Mutations at the interface of a minibinder and a 2Fe-2S ferredoxin

Target, a eukaryotic 2Fe-2S ferredoxin: MLKKINDGKLINFIFLDKTPKEVFSVPGKTLLEVAHANKIDLEGACEGSLACSTCHVILDKKLYQSLEEPSDREYDLLDQAFMPCSTSRLGCQVKVDERLRNSTVRLPRATRNMAVDGFKPQPH

Starting binder, 67 residues: SRARLIRYKRRRYMKIKRKLTRKMAYLRKLIKKYKGSAKAKALKKKLKKLKKRLKKARQAYYSFLEQ

A model of the two together, with the target as the first chain:
């Protein structure tokens, strides 16, 4: 059993790749940091420096609408991501807090984008 | 085909983005030049309108991709 006794200070949410994985984090960590700490296959080639789109994640609508709007820089990088959608964010730009509790963070599917927009597969 | 339509929509969106981005870059230079003036205030309002136009175009493109 991996759950610890705590008073609710940890924020739970799900990373959904092919299968869901529940994760727990203190507030303030980025989604990229949490993904790496939990061995979720989220790339982050620029290690959160806001210089790439490889940490692209897809949020549920309610969570997305509750967050601050992406910066112009983040939007520019999202435009370069494979198959961005209305609730796409960069995982290095979203920090864990109460708004994230019980939400689902989806990872995009790389192989599908290849067929549609000339996506070049990248390692995890 | 869907792949061809996506390439067309992306090309069109990127053209709109480049045009608006160039206009916004020029406005930012002018706003800096006229810092603190009534002219700078009017230019900031114009910049805001261009940002809104880009946001609308982006949202339409992202929504299309979701289909």
């Amino acid at each position: 059993m991996l759950k610890k006794i705590n008073d609710g200070k940890l924020i739970n949410f799900i990373f959904l790749d092919k299968t869901p994985k529940e994760v727990f984090s203190v507030p303030g960590k980025t989604l990229l940091e949490v993904a790496h700490a939990n061995k979720i296959d989220l790339e982050g080639a620029c290690e959160g420096s806001l210089a790439c789109s490889t940490c692209h994640v897809i949020l549920d609508k309610k969570l997305y609408q509750s967050l601050e709007e992406p910066s112009d820089r983040e939007y520019d990088l999202l435009d370069q991501a494979f198959m961005p959608c209305s609730t796409s964010r960069l995982g290095c730009q979203v920090k864990v807090d109460e708004r994230l509790r019980n939400s689902t963070v989806r990872l995009p599917r790389a192989t599908r984008n290849m067929a549609v927009d000339g996506f070049k597969p990248q390692p995890h | 085909s869907r792949a061809r339509l996506i390439r067309y929509k992306r090309r069109r969106y990127m053209k709109i983005k480049r045009k608006l981005t160039r206009k916004m870059a020029y406005l930012r230079k002018l706003i800096k030049k006229y810092k603190g003036s009534a002219k700078a205030k009017a230019l900031k309002k114009k910049l805001k309108k261009l940002k809104k136009r880009l946001k609308k175009a982006r949202q339409a493109y992202y929504s299309f991709l979701e289909q």

The target site has an acidic part, where Asp72, Asp76 and Asp79 lie on a helix with Tyr75, and Glu69 sits in a nearby loop. Beside it runs a loop comprising Met83, Pro84, Cys85 and Ser86. The binder faces the site with two helices.

All structures and outcomes here come from computation rather than measurement. Each step mutates the binder and is compared with the running best, initially the starting design.

1. Lysine 51 and glutamate 66, on helix 2, both change to threonine. Lys51 grazes target Asp72, while Glu66 rests against target Cys85 and hydrogen-bonds to the backbone and side chain of Ser86. Engineered into the running best, the mutations loosen predicted binding. Thr66 keeps the Cys85 contact without the hydrogen bonds, Thr51 has no lasting partner, and binder Lys55 stops packing against target Glu69. Threonine may be too short to reach Ser86, though either mutation could be responsible.

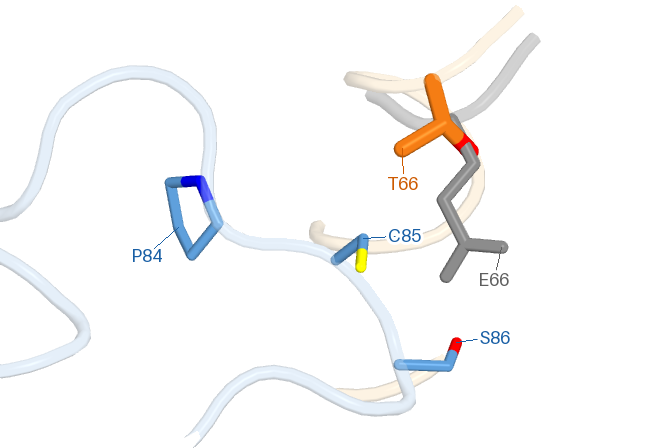
Glutamate 66 to threonine beside target Pro84, Cys85 and Ser86, with the old side chain gray, the new one orange and target residues blue. These views use one predicted model apiece and draw its polar contacts as dashes; the discussion ignores those that don't recur across predictions.

2. On helix 2, lysine 55 changes to histidine and tyrosine 62 to valine. Lys55 forms a salt bridge with target Glu69; Tyr62 hydrogen-bonds to target Asp79 and lies across Pro84, Cys85 and Ser86. Modeling suggests that the pair greatly loosens binding. No reliable pose emerges. Valine lacks the ring and hydroxyl that link both parts of the site, and a mostly neutral histidine probably pairs less well with Glu69.

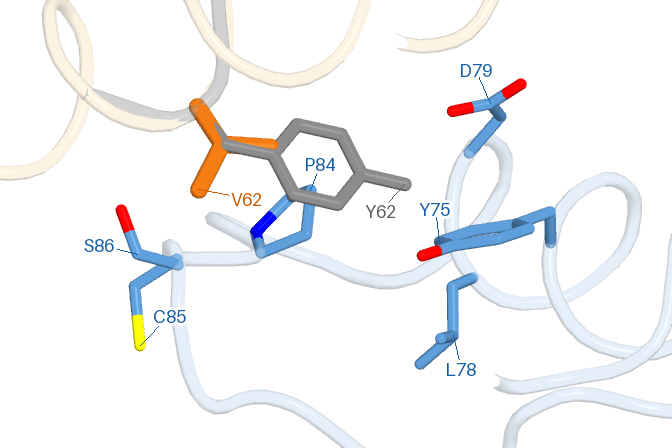
Tyrosine 62 to valine, overlaid on the earlier pose, with target Asp79 and Pro84 to Ser86.

3. Arginine 10, on helix 1, changes to histidine and glutamate 66 to aspartate. Arg10 hydrogen-bonds to the backbone of target Asp79, and Glu66 to target Ser86. Against the running best, the variant is predicted to bind more weakly. The pose shifts and His10 only brushes Asp79, while Asp66 retains the loop contacts. Losing the Arg10 bond is therefore the likelier cause, though it is not isolated.

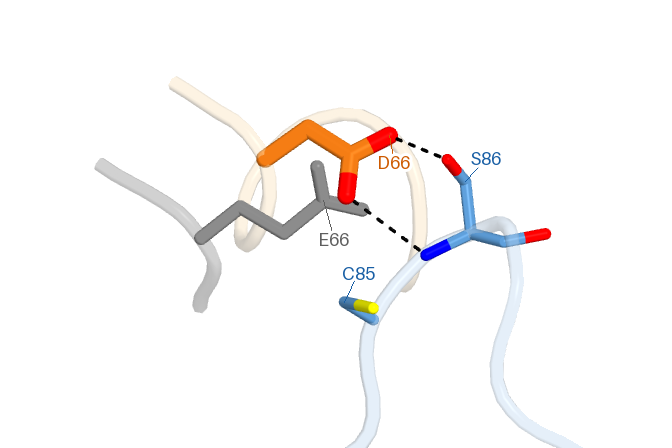
Glutamate 66 to aspartate beside target Cys85 and Ser86.

4. On helix 2, arginine 58 changes to valine and serine 63 to asparagine. Arg58 lies against target Tyr75 and forms a salt bridge with Asp79; Ser63 hydrogen-bonds to target Ser86. Should both be adopted, the target is expected to be held far more weakly. The binder cannot be placed with confidence, plausibly because valine has neither arginine's reach nor its charge.

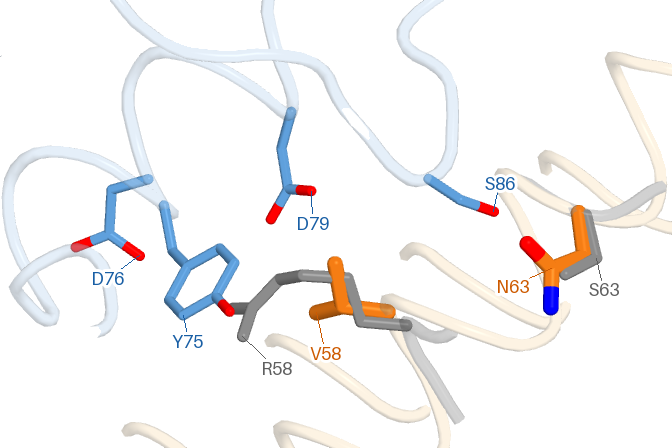
Arginine 58 to valine and serine 63 to asparagine, overlaid on the earlier pose, with target Tyr75, Asp79 and Ser86.

5. Tyrosine 13, on helix 1, changes to asparagine and glutamate 66 to tyrosine. Tyr13 leans on target Asp79 and hydrogen-bonds to it, while Glu66 engages target Cys85 and Ser86. Built into the running best, the mutations sharply loosen predicted binding. The pose is uncertain. Asparagine may fall short of Asp79, and a bulky ring may not reproduce glutamate's bonds to Ser86.

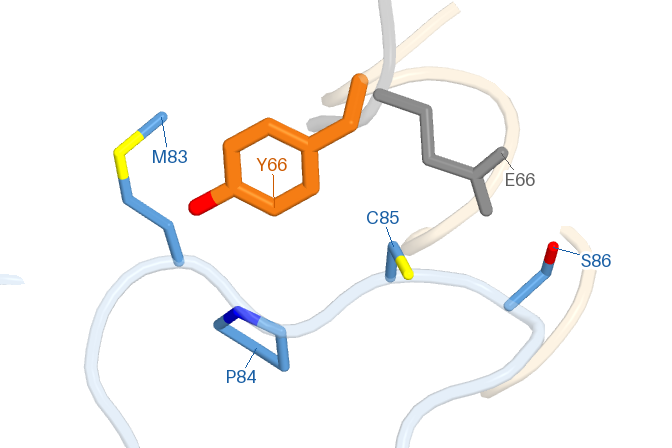
Glutamate 66 to tyrosine beside target Met83 to Ser86.

6. On helix 1, methionine 14 changes to asparagine and lysine 17 to tyrosine. Both original residues touch target Asp79, and Lys17 forms salt bridges with it and with Asp76. The model suggests that this pair makes binding much looser. No dependable arrangement results. Removing a positive charge from between neighboring carboxylates is a likely cost, perhaps compounded by lost methionine packing.

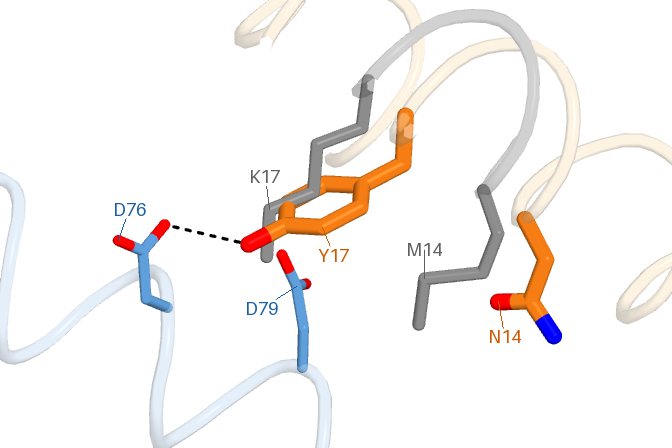
Lysine 17 to tyrosine and methionine 14 to asparagine beside target Asp76 and Asp79.

7. Arginine 58 changes to aspartate and glutamate 66 to arginine. Arg58 pairs with target Asp79, and Glu66 bonds to target Seru86's backbone and hydroxyl. Compared with the running best, the variant's computed binding is far weaker. Its contacts remain unresolved. Aspartate would probably repel Asp79, and arginine cannot replace glutamate as a hydrogen-bond acceptor.

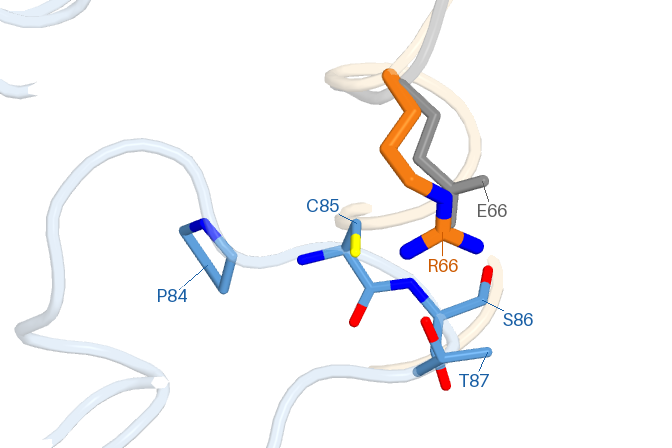
Glutamate 66 to arginine, overlaid on the earlier pose, with target Pro84 to Thr87.

8. Serine 63 changes to asparagine and leucine 65 to tyrosine. Ser63 bonds to target Ser86, and Leu65, near the end of helix 2, nestles against target Met83 and Pro84. Should these be adopted, the predicted hold on the target weakens. Tyr65 keeps leucine's partners, but Asn63 scarcely reaches Ser86, and binder Lys55 loses its packing against target Glu69. These losses may matter more than the larger ring.

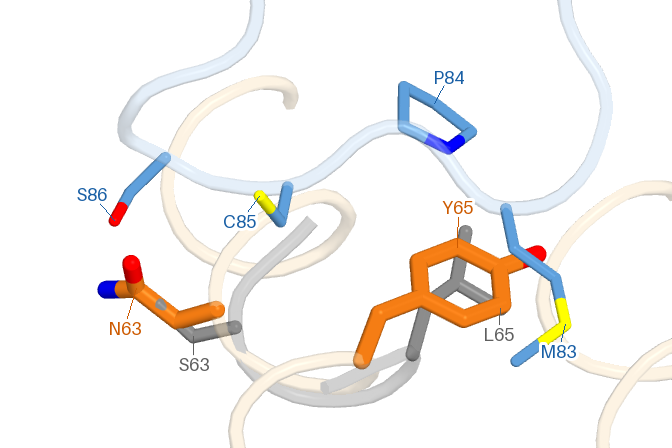
Leucine 65 to tyrosine and serine 63 to asparagine beside target Met83 to Ser86.

9. Methionine 14 changes to glutamine and leucine 65 to glutamate. Met14 rests on target Asp79, and Leu65 on target Met83 and Pro84. Introduced into the running best, the mutations greatly loosen modeled binding. Gln14 only skims Asp79, and binder Lys55 no longer packs against target Glu69. Glu65 still meets Met83 and Pro84, but placing a charge against these nonpolar side chains is probably costly.

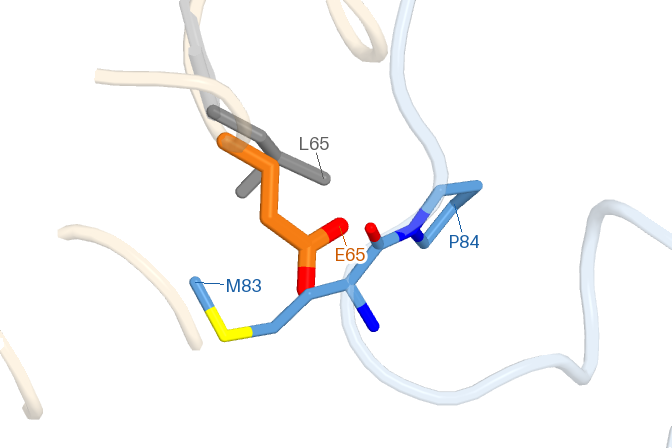
Leucine 65 to glutamate beside target Met83 and Pro84.

10. Methionine 14 changes to tyrosine and arginine 58 to leucine. Both original residues contact target Asp79, and Arg58 also touches Tyr75. Modeling points to much looser binding than in the running best. No trustworthy pose is found. Leucine might cover Tyr75 but cannot form the salt bridge, and the share due to Tyr14 is unknown.

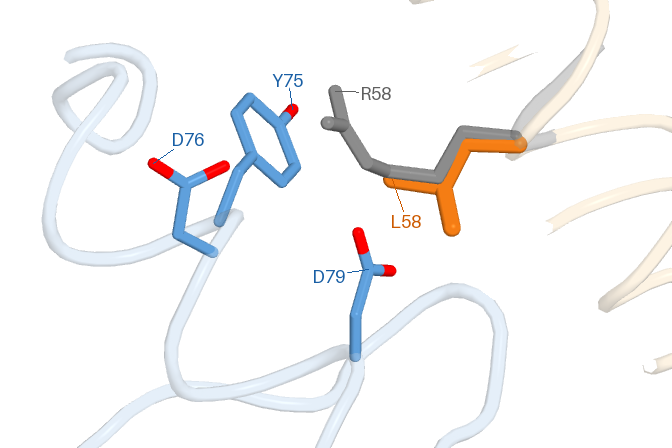
Arginine 58 to leucine, overlaid on the earlier pose, with target Tyr75, Asp76 and Asp79.

11. Tyrosine 13 changes to histidine and arginine 58 to isoleucine. Tyr13 and Arg58 converge on target Asp79 from different helices. Relative to the running best, the variant is predicted to bind far more weakly. Its placement is unclear, but the likely problem is that Asp79 loses polar partners on both helices at once.

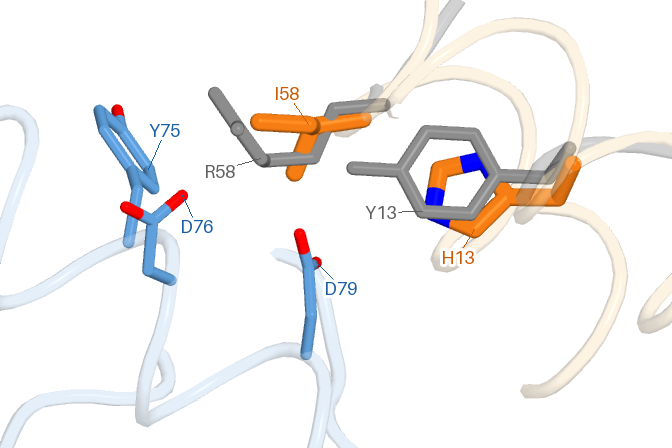
Arginine 58 to isoleucine and tyrosine 13 to histidine, overlaid on the earlier pose, with target Tyr75, Asp76 and Asp79.

12. On helix 2, lysine 51 changes to arginine and glutamine 59 to methionine. Lys51 grazes target Asp72, and Gln59 has no consistent partner. Should both be adopted, the target is expected to be held more tightly. Arg51 forms a salt bridge with Asp72, and Met59 settles against target Ser86. Either or both may explain the gain, which comes despite binder Arg10 now lying near the like-charged target Arg112. This variant replaces the starting design as the running best.

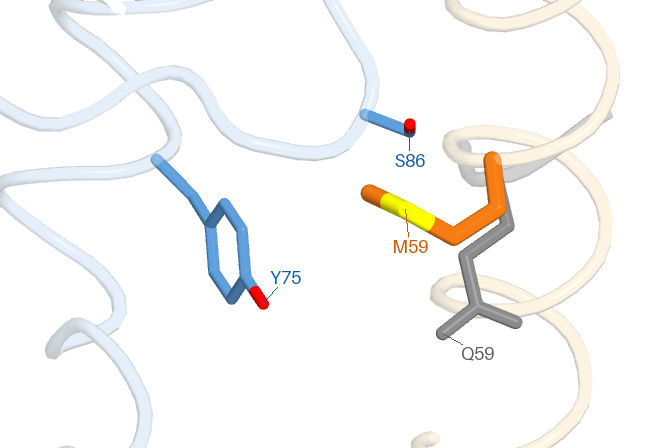
Glutamine 59 to methionine beside target Tyr75 and Ser86.

13. Arginine 10 changes to isoleucine and arginine 58 to valine. Arg10 bonds to the backbone of target Asp79 and sits near target Arg112; Arg58 engages target Tyr75 and Asp79. Engineered into the running best, the mutations loosen predicted binding severely. The model gives no convincing pose. Any relief from repulsion by Arg112 appears outweighed by removing partners of Asp79.

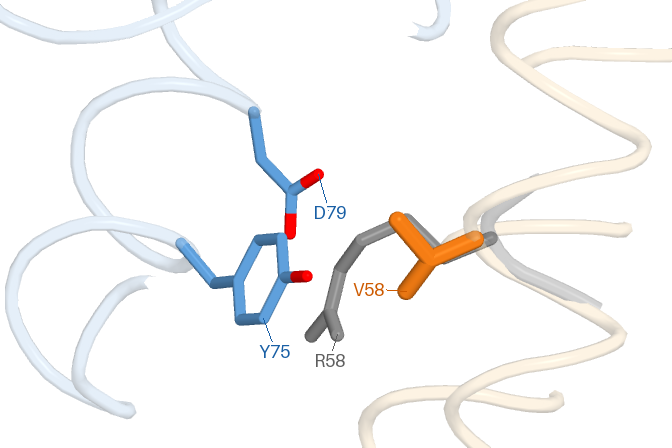
Arginine 58 to valine, overlaid on the earlier pose, with target Tyr75 and Asp79.

14. On helix 1, threonine 21 changes to valine and methionine 24 to arginine. Neither original residue contacts the target consistently. The modeled complex suggests that the pair tightens binding. Arg24 lies against target Asp72 and forms salt bridges with it and Asp76, while Val21 only brushes Asp76. Binder Arg58 also gains a bridge to Asp76. The added charge pairing is a plausible cause, although the mutations are not tested separately. Both are carried forward.

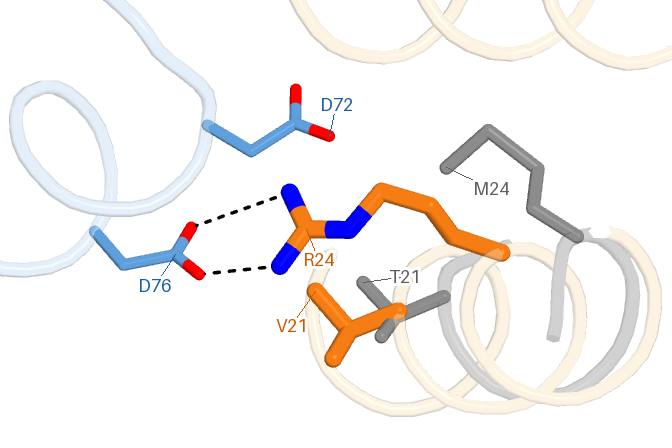
Methionine 24 to arginine and threonine 21 to valine beside target Asp72 and Asp76.

15. Arginine 51 changes to tyrosine and tyrosine 62 to asparagine. Arg51 pairs with target Asp72, and Tyr62 spans target Asp79 and the Pro84 to Ser86 loop. Set against the running best, the variant shows far weaker computed binding. Its geometry is uncertain. Tyrosine lacks the charge for Asp72, and asparagine is probably too small to span helix and loop.

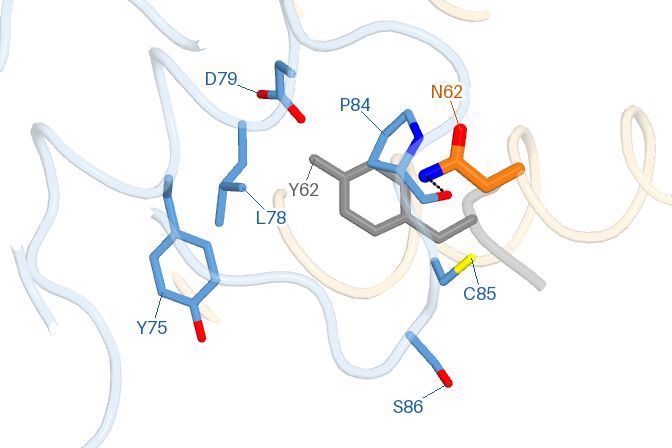
Tyrosine 62 to asparagine beside target Asp79 and Pro84 to Ser86.

16. Tyrosine 13 changes to lysine and arginine 51 back to lysine. Tyr13 touches and hydrogen-bonds to target Asp79, and Arg51 bridges to target Asp72. Should these be adopted, the target is predicted to be held much more weakly. In a shifted pose, Lys51 keeps the salt bridge, but Lys13 finds no stable partner and binder Arg10 loses its bond to the Asp79 backbone. This points toward position 13, where positive charge seems no substitute for tyrosine's fit.

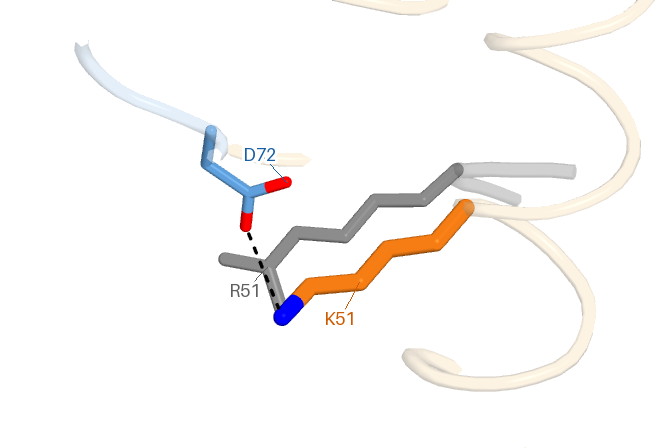
Arginine 51 to lysine beside target Asp72, with the earlier binder overlaid on the new pose.

The best design overall comes from step 14: SRARLIRYKRRRYMKIKRKLVRKRAYLRKLIKKYKGSAKAKALKKKLKKLRKRLKKARMAYYSFLEQ

It carries lysine 51 to arginine, glutamine 59 to methionine, threonine 21 to valine and methionine 24 to arginine. Its interface is modeled with confidence, and its predicted binding is far better than that of the start.

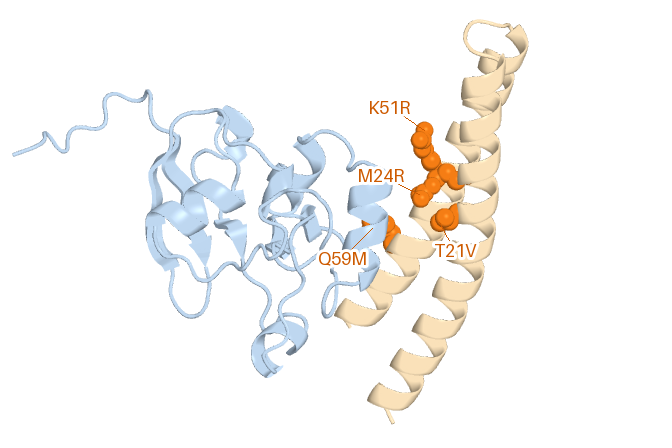
The whole final complex, with the target pale blue, the binder pale orange and side chains that differ from the start as orange spheres.

The predictions favor a binder that surrounds target Asp79 with positive charges and hydrogen-bond donors: Arg10, Tyr13 and Lys17 on helix 1, and Arg58 and Tyr62 on helix 2. They also favor long, basic side chains along the remaining acidic surface. Binder Arg24, Arg28 and Arg51 meet target Asp72; Lys17, Arg24 and Arg58 meet target Asp76; and Lys55 meets target Glu69.

The target's Met83 to Ser86 loop appears to prefer packing and hydrogen bonds. These come from the ring of binder Tyr62, nonpolar Leu65 and Met59, and the carboxylate of Glu66.

The predictions disfavor variants with a nonpolar or acidic residue at binder position 58, a replacement for tyrosine at 13 or 62, a negative charge at 65, or lost bonds to target Ser86. Because every step pairs two mutations, these preferences for single positions remain inferences.